Fitting a nanobody to ribosomal protein bL17

A surface covered in arginine and lysine poses an awkward chemical problem. Their long, flexible side chains are comfortable in water, so a binder has to offer something worth the loss of that freedom. Our target, bacterial large ribosomal subunit protein bL17, mixes such residues with acidic and greasy ones across strands, helices and loops. The binder is a 121-residue nanobody.

Target sequence: MRKRRKTVKLQRDAAHRRSLLANLTCSLIEHGRIRTTLAKAKALRPVAERMVTLGKRGDLHARRQAVAFLRQKDVVKALFEDIAPAAAERVGGYCRIIKLGARQSDSAPMALIEWVDAPVTAEATEVAEVVEA

Starting nanobody: QVQLQESGGGLVQPGGSLRLSCAASGRTFSTEQMSWFRQAPGKEREFVAVAALKRVSTFYADSVQGRFTVSRDDAKNTVYLQMNSLKPEDTAVYYCAIDLDPSGDDDYQYWGQGTQVTVSS

The predicted pose of the binder on its target:
Amino acid sequence: MRKRRKTVKLQRDAAHRRSLLANLTCSLIEHGRIRTTLAKAKALRPVAERMVTLGKRGDLHARRQAVAFLRQKDVVKALFEDIAPAAAERVGGYCRIIKLGARQSDSAPMALIEWVDAPVTAEATEVAEVVEA
Amino acid sequence: QVQLQESGGGLVQPGGSLRLSCAASGRTFSTEQMSWFRQAPGKEREFVAVAALKRVSTFYADSVQGRFTVSRDDAKNTVYLQMNSLKPEDTAVYYCAIDLDPSGDDDYQYWGQGTQVTVSS
Repeated sequence: MRKRRKTVKLQRDAAHRRSLLANLTCSLIEHGRIRTTLAKAKALRPVAERMVTLGKRGDLHARRQAVAFLRQKDVVKALFEDIAPAAAERVGGYCRIIKLGARQSDSAPMALIEWVDAPVTAEATEVAEVVEA
Repeated sequence: QVQLQESGGGLVQPGGSLRLSCAASGRTFSTEQMSWFRQAPGKEREFVAVAALKRVSTFYADSVQGRFTVSRDDAKNTVYLQMNSLKPEDTAVYYCAIDLDPSGDDDYQYWGQGTQVTVSS
């Protein structure tokens, strides 16, 4: 029986990507806006918007799905009580991305991602996790 | 389809102030993001400030935070950049720009011609 190394590697890479995106989403919920690379912001947007859709449903099943992904109960509480209600009248497009140009250190394209409707709680932009890559 | 024209640049002493304007002609910008960029000679273009519609969301580059203020007048389709406490390092051509597709890989789709700001004794 041939070993399925490629399938296992792809599943492990997907788990690392899922964990990265979950952590970025938690940061976005906690701070209202974050500064990260453009690539991460673009990957984050559909995931974060899916979480808002869950928060707008508001039922127990939606909350369980959000907990399963985000893993942080305080963050899920903020999503359901603060972020999602602020977007109640909006249909899609819950985040916006602002392109900030290249970072000086490595010329990586940088971006700001923020909620369209929810208040920004702080001026400071927090750079999301960069070490695991 | 959309055209942007900056104005208000000029020569100013260190510590002085200028107000830049960016007039947009064309469509309503209810969903667009309008940003200011600048480019000094021999350097890459860099982000300065953004004014997003609704909820007056603004963001500034660290180098201008607290000195520059962006505002909008939607009735006139105009964005302003108030620049206070100007430094020689602020010398550049200032551009306004609109991004219609933030999730795309492309740069901002509409750019003005630019206005020169020179901060010198």

All structures and outcomes here are computer predictions, with no experimental check. Numbering runs sequentially along each chain and follows no antibody scheme. Changes are always to the binder, and each mutant is compared with the parent sequence, the best design so far.

1. Does the Q33->P + S57->R + L100->E mutant hold the target as well as the start? Result: Yes, and it is predicted to hold even better. In CDR2, S57 hydrogen bonds to the target's R33 and E114. The longer arginine forms a salt bridge with E114, bonds to the backbone of W115 and rests against V120. In CDR1, proline keeps glutamine's contact with target I98 and adds R96. Binder position 100 makes no lasting contact either way. The pose also shifts, so no single change can claim the gain. This mutant becomes the parent sequence.

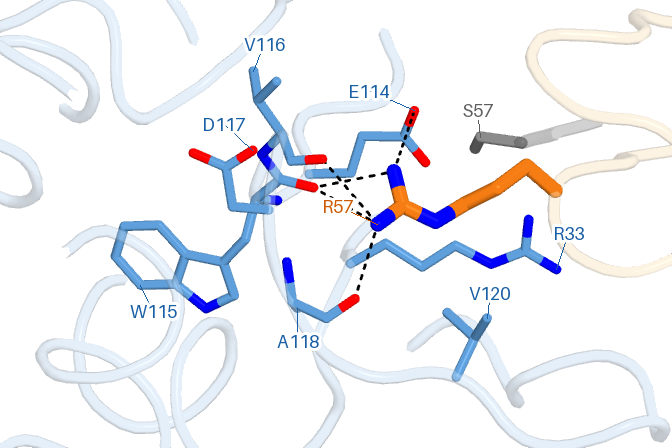
S57->R near target R33, E114, W115 and V120, with the old side chain gray, the new one orange and target residues blue. In every panel, a dashed line is a polar contact in that particular model; the discussion ignores those that don't recur across predictions.

2. What is the binding outcome of G104->N? Result: A predicted reduction. The backbone of this CDR3 glycine hydrogen bonds to target K42, while asparagine finds no steady partner. The K42 salt bridge passes from binder D105 to D106, and CDR1 loses contacts with target R96. Glycine may allow a loop shape that larger residues disturb.

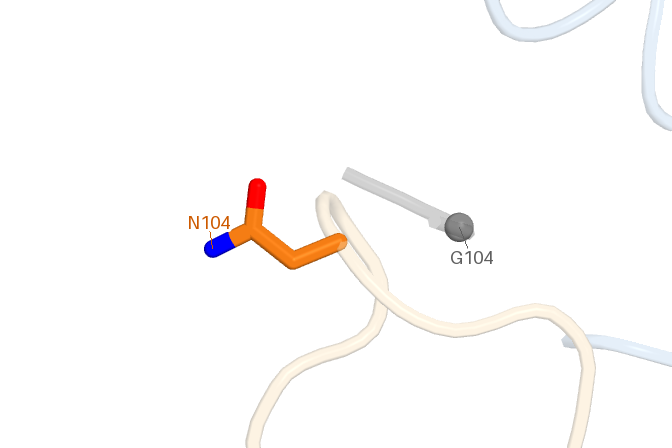
G104->N, with the old binder laid onto the new pose and no target residue close enough to draw.

3. How should A52->G + F59->I + G104->A rank against the parent sequence? Result: Far below it in predicted binding. In CDR2, F59 lies against target R35, L100 and L112, but isoleucine reaches only L112. G52 loses alanine's faint contacts, and the backbone bond at 104 moves from target K42 to K99. The pose shifts, and binder P33 leaves R96 and I98. Thinner packing is a plausible cause, though the changes cannot be separated.

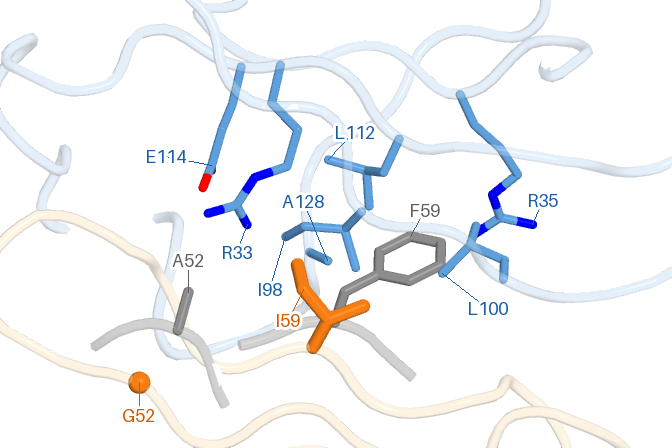
F59->I and A52->G near target R35, I98, L100, L112 and E114.

4. Could P33->E + T58->E + D106->W cost the binder some grip? Result: Yes, the predicted grip loosens greatly. In the parent sequence, P33 sits against target R96 and I98, while the backbones of T58 and D106 bond to target R33 and K99. The mutant has no reliable pose, so its contacts are unknown. A charge beside greasy I98 or a bulky ring in CDR3 could be responsible.

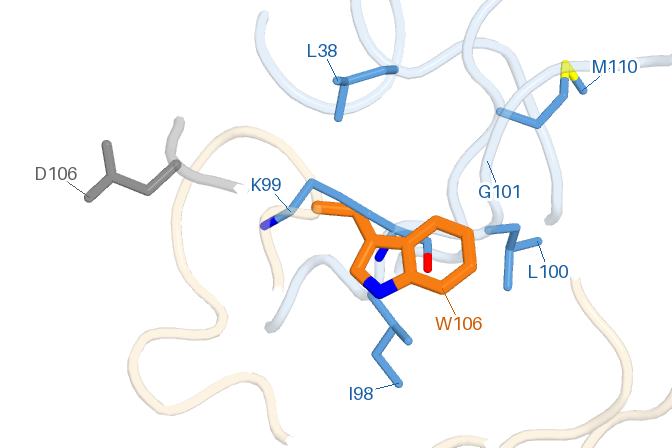
D106->W near target L38, I98, K99 and L100, with the mutant laid onto the earlier design's pose.

5. If we make R57->N + G104->A, do we lose affinity? Result: Yes, predicted affinity falls. Short, neutral asparagine only grazes target R33 and E114, giving up arginine's salt bridge and its bond to W115. A104 loses the bond to target K42, and binder P102 loses its backbone pairing with target I97. Either change could account for the drop.

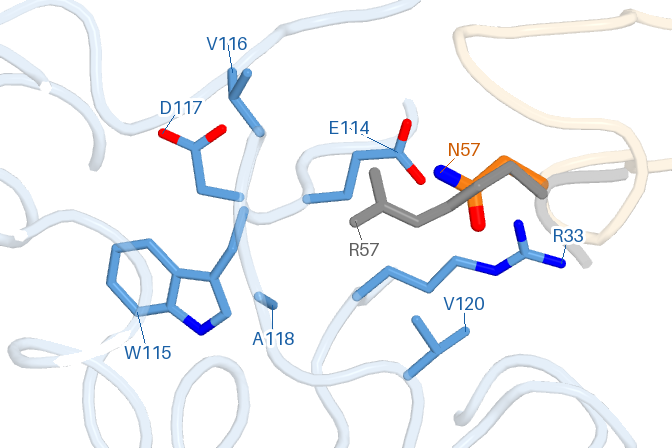
R57->N near target R33, E114, W115 and V120.

6. Does P102->I + S103->A keep the parent sequence's hold? Result: No, it is predicted to hold less well. P102 leans on target R96 and pairs backbone to backbone with I97, while S103 brushes K42, R45 and I97. Neither replacement keeps a steady contact. Binder D101 gains a salt bridge to target R45, but those from binder D62 to R35 and D105 to K42 disappear. The CDR3 tip seems to sit less snugly.

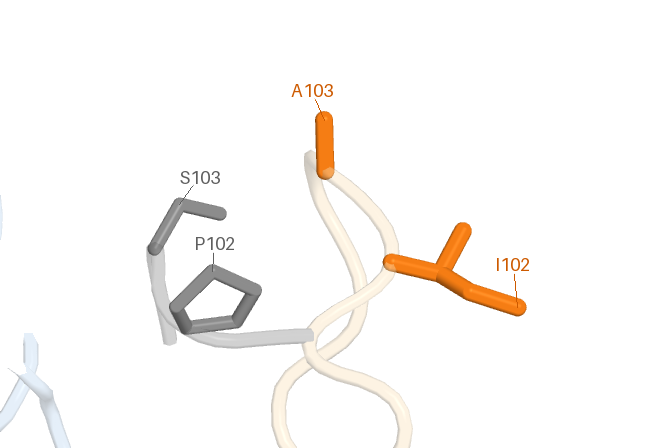
P102->I and S103->A, with the old binder laid onto the new pose and no target residue near enough to show.

7. What does L53->D + V56->G do to binding? Result: It brings a predicted improvement. L53 in CDR2 has no steady partner, whereas aspartate settles against target R96 and forms a salt bridge. G56 gives up only faint contacts with the target's tail. Binder T31 and P33 lose their contacts with R96, so the new charge pair plausibly outweighs them, although it is not tested alone. Both changes enter the parent sequence.

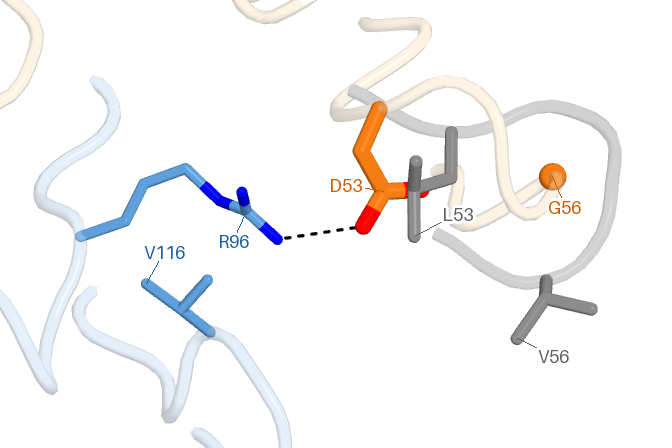
L53->D and V56->G near target R96 and V116, with the old binder laid onto the new pose.

8. Where does T31->D rank against the parent sequence? Result: About level in predicted binding. Neither residue makes steady contact from this CDR1 position. Extra negative charge seems to do little without a partner in reach, and the parent sequence keeps T31.

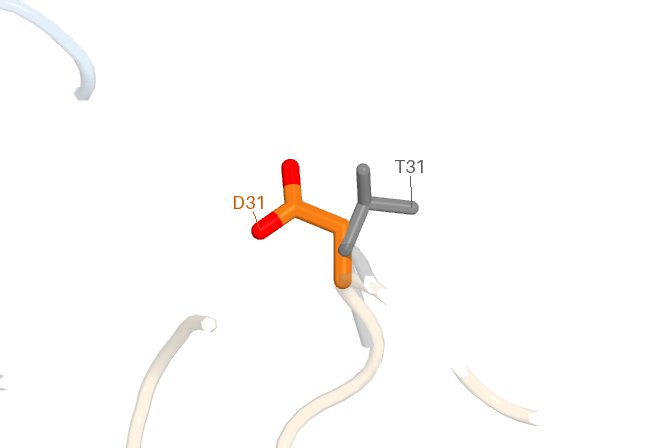
T31->D, with no target residue close enough to draw.

9. Could A52->S weaken the grip? Result: No, the predicted grip tightens. Alanine only skims target R96, I98 and E114. Serine adds a hydroxyl and hydrogen bonds to E114, while its backbone bonds to R96. Binder P33 regains R96 and P102 settles against target R45, though D53 no longer nestles against R96. A small polar group appears to suit this spot between opposite charges, and S52 is carried forward.

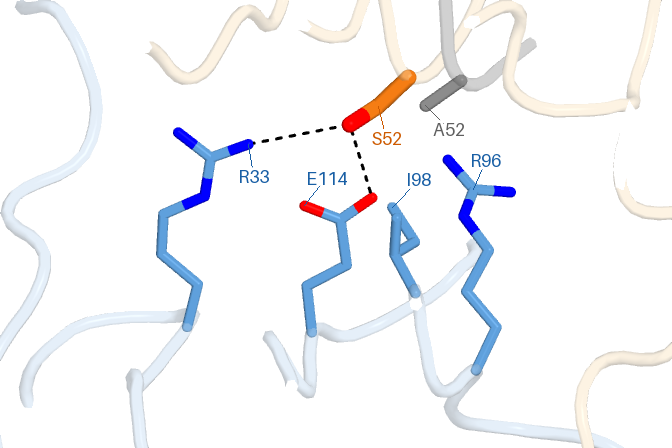
A52->S among target R33, R96, I98 and E114.

10. Do we lose affinity with S35->F + V50->M? Result: Yes, predicted affinity falls sharply. Binder S35 barely reaches target I98, and V50 already sits against it. Both larger replacements contact I98, but binder P33 loses it. The salt bridges from binder D53 to target R96 and binder D99 to target K99 also break. The added bulk probably props the surfaces apart.

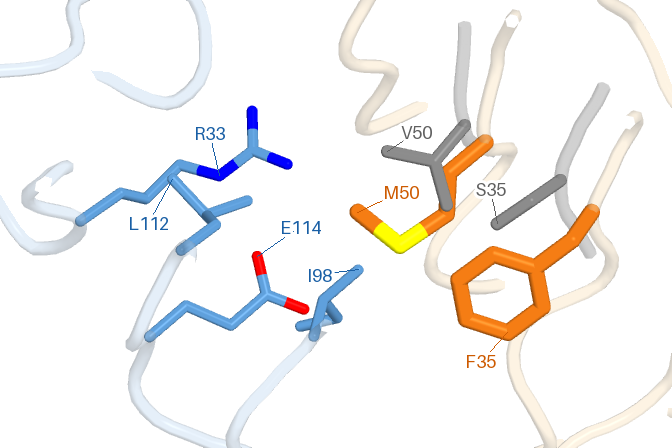
V50->M and S35->F near target R33, I98, L112 and E114.

11. Does V50->E + G104->A + D105->I hold on as well as before? Result: No, its predicted hold is far weaker. The changes put a charge where valine meets target I98, enlarge the CDR3 glycine and remove the acid that pairs with target K42. Each is a plausible liability, but no dependable pose emerges to tell them apart.

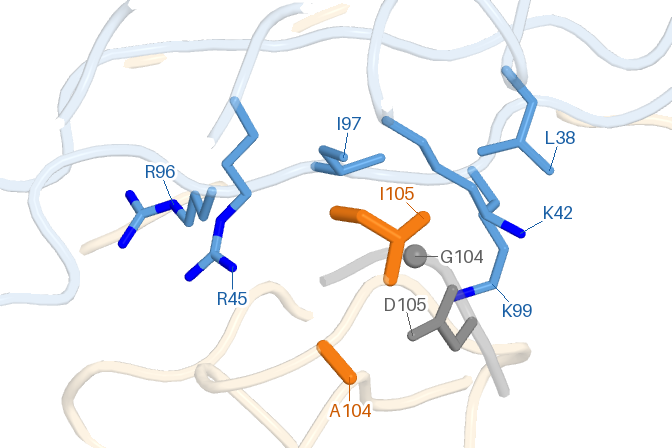
D105->I and G104->A near target L38, K42, I97 and K99, with the mutant laid onto the earlier design's pose.

12. What is the binding outcome of D106->E? Result: No meaningful shift is predicted. Both residues bond to target K99 through their own backbone, which probably explains why a longer acidic side chain matters so little. The parent sequence keeps D106.

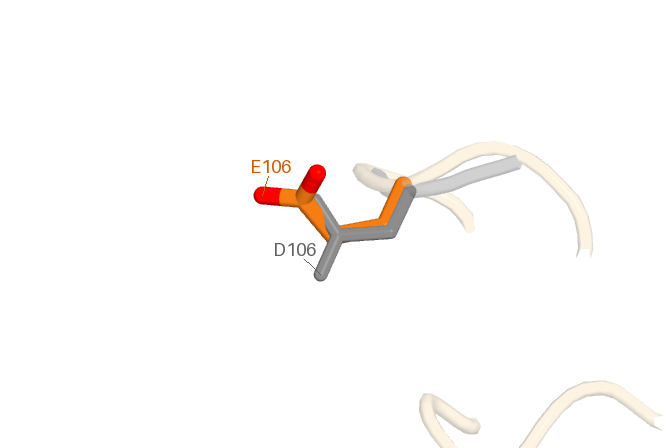
D106->E, with no target residue near enough to show.

13. How should R57->F rank against the parent sequence? Result: Below it in predicted binding. Arginine pairs with target E114 and bonds to the backbones of W115 and V116. Phenylalanine lies against target R33 and V120 but cannot replace those polar links, and binder T58 loses its backbone bond to R33. Arginine's bonds seem worth the cost of sitting near the like charge of target R96.

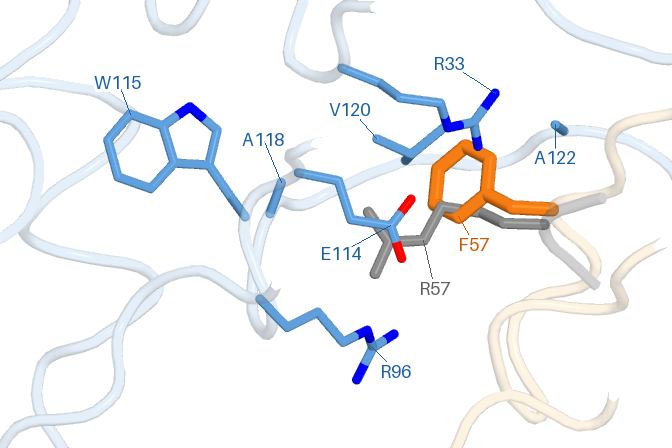
R57->F near target R33, R96, E114, W115 and V120.

14. Could S52->T + F59->L + P102->A cost some grip? Result: Yes, the predicted grip loosens. Threonine keeps the hydrogen bond to target E114 but loses the backbone bond to R96. Leucine still covers target L100 and L112, but trades R33 and V130 for V127. A102 merely rests on target I97, without proline's backbone bonds to I97 and R45. Several modest losses may add up.

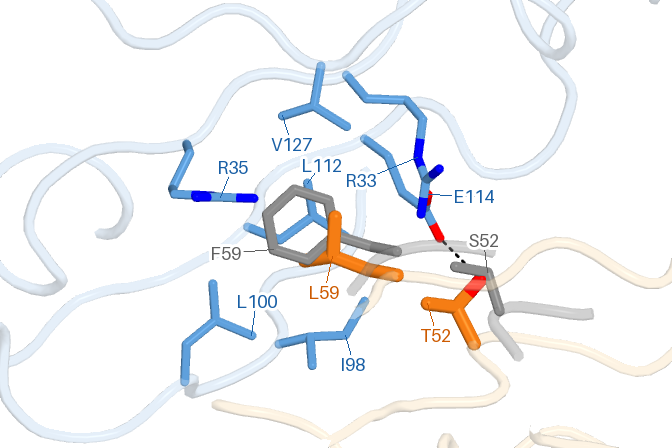
F59->L and S52->T near target R33, I98, L100, L112 and E114.

15. If we make R55->S + P102->D + D107->K, do we lose affinity? Result: No, predicted affinity is about the same. Serine drops R55's contacts with target V116, A118 and E123. D102 loses proline's pairing with target I97, but keeps the backbone bond to R45 and adds a salt bridge there. K107 gains a backbone bond to target K99 as binder D106 loses its own, and D105 lets go of target K42. Gains and losses may cancel, and the parent sequence stands.

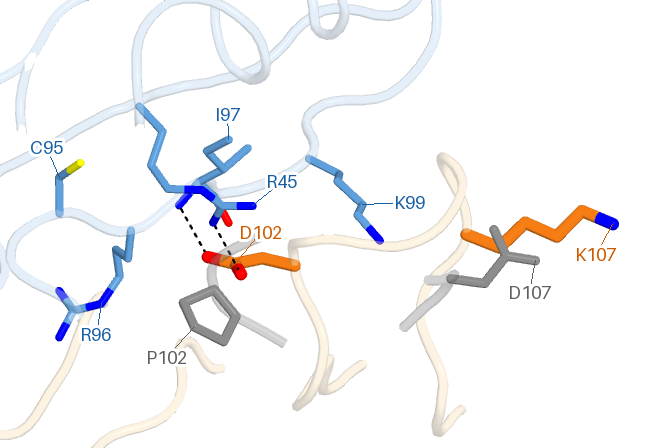
P102->D and D107->K near target R45, R96, I97 and K99.

The best design is mutant 9, which carries Q33->P + A52->S + L53->D + V56->G + S57->R + L100->E. It is predicted to bind far better than the start, with a confidently modelled interface.

Final sequence: QVQLQESGGGLVQPGGSLRLSCAASGRTFSTEPMSWFRQAPGKEREFVAVASDKRGRTFYADSVQGRFTVSRDDAKNTVYLQMNSLKPEDTAVYYCAIDEDPSGDDDYQYWGQGTQVTVSS

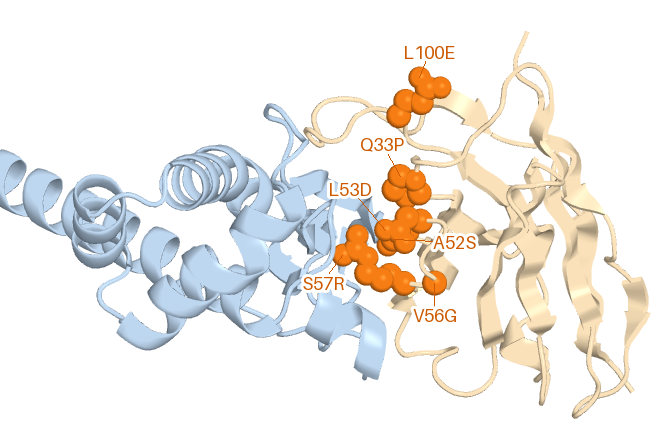
The whole final complex, with the target pale blue, the binder pale orange and side chains that differ from the start as orange spheres.

So what does this target want? The predictions favor a greasy center ringed by well-placed polar partners. Binder P33 and V50 cover target I98, while F47 and the aromatic F59 cover the patch around target L100. In CDR2, the clearest preferences, each isolated by a single change, are a small hydroxyl at 52 and a long, positive hydrogen bond donor at 57, both facing target E114.

The favored design also places acids directly opposite the target's bases: binder D53 at R96, D62 at R35, D99 at K99 and D105 at K42. Its CDR3 keeps glycine at 104 and a backbone that reaches the target from 102, where proline serves and aspartate is tolerated alongside other changes.

The predictions argue against extra bulk or charge beside target I98 and against smaller aliphatic residues at binder 59, though both lessons come from combined changes. They also disfavor asparagine at 104 and phenylalanine at 57, and offer no reward for an added acid that has nothing to pair with.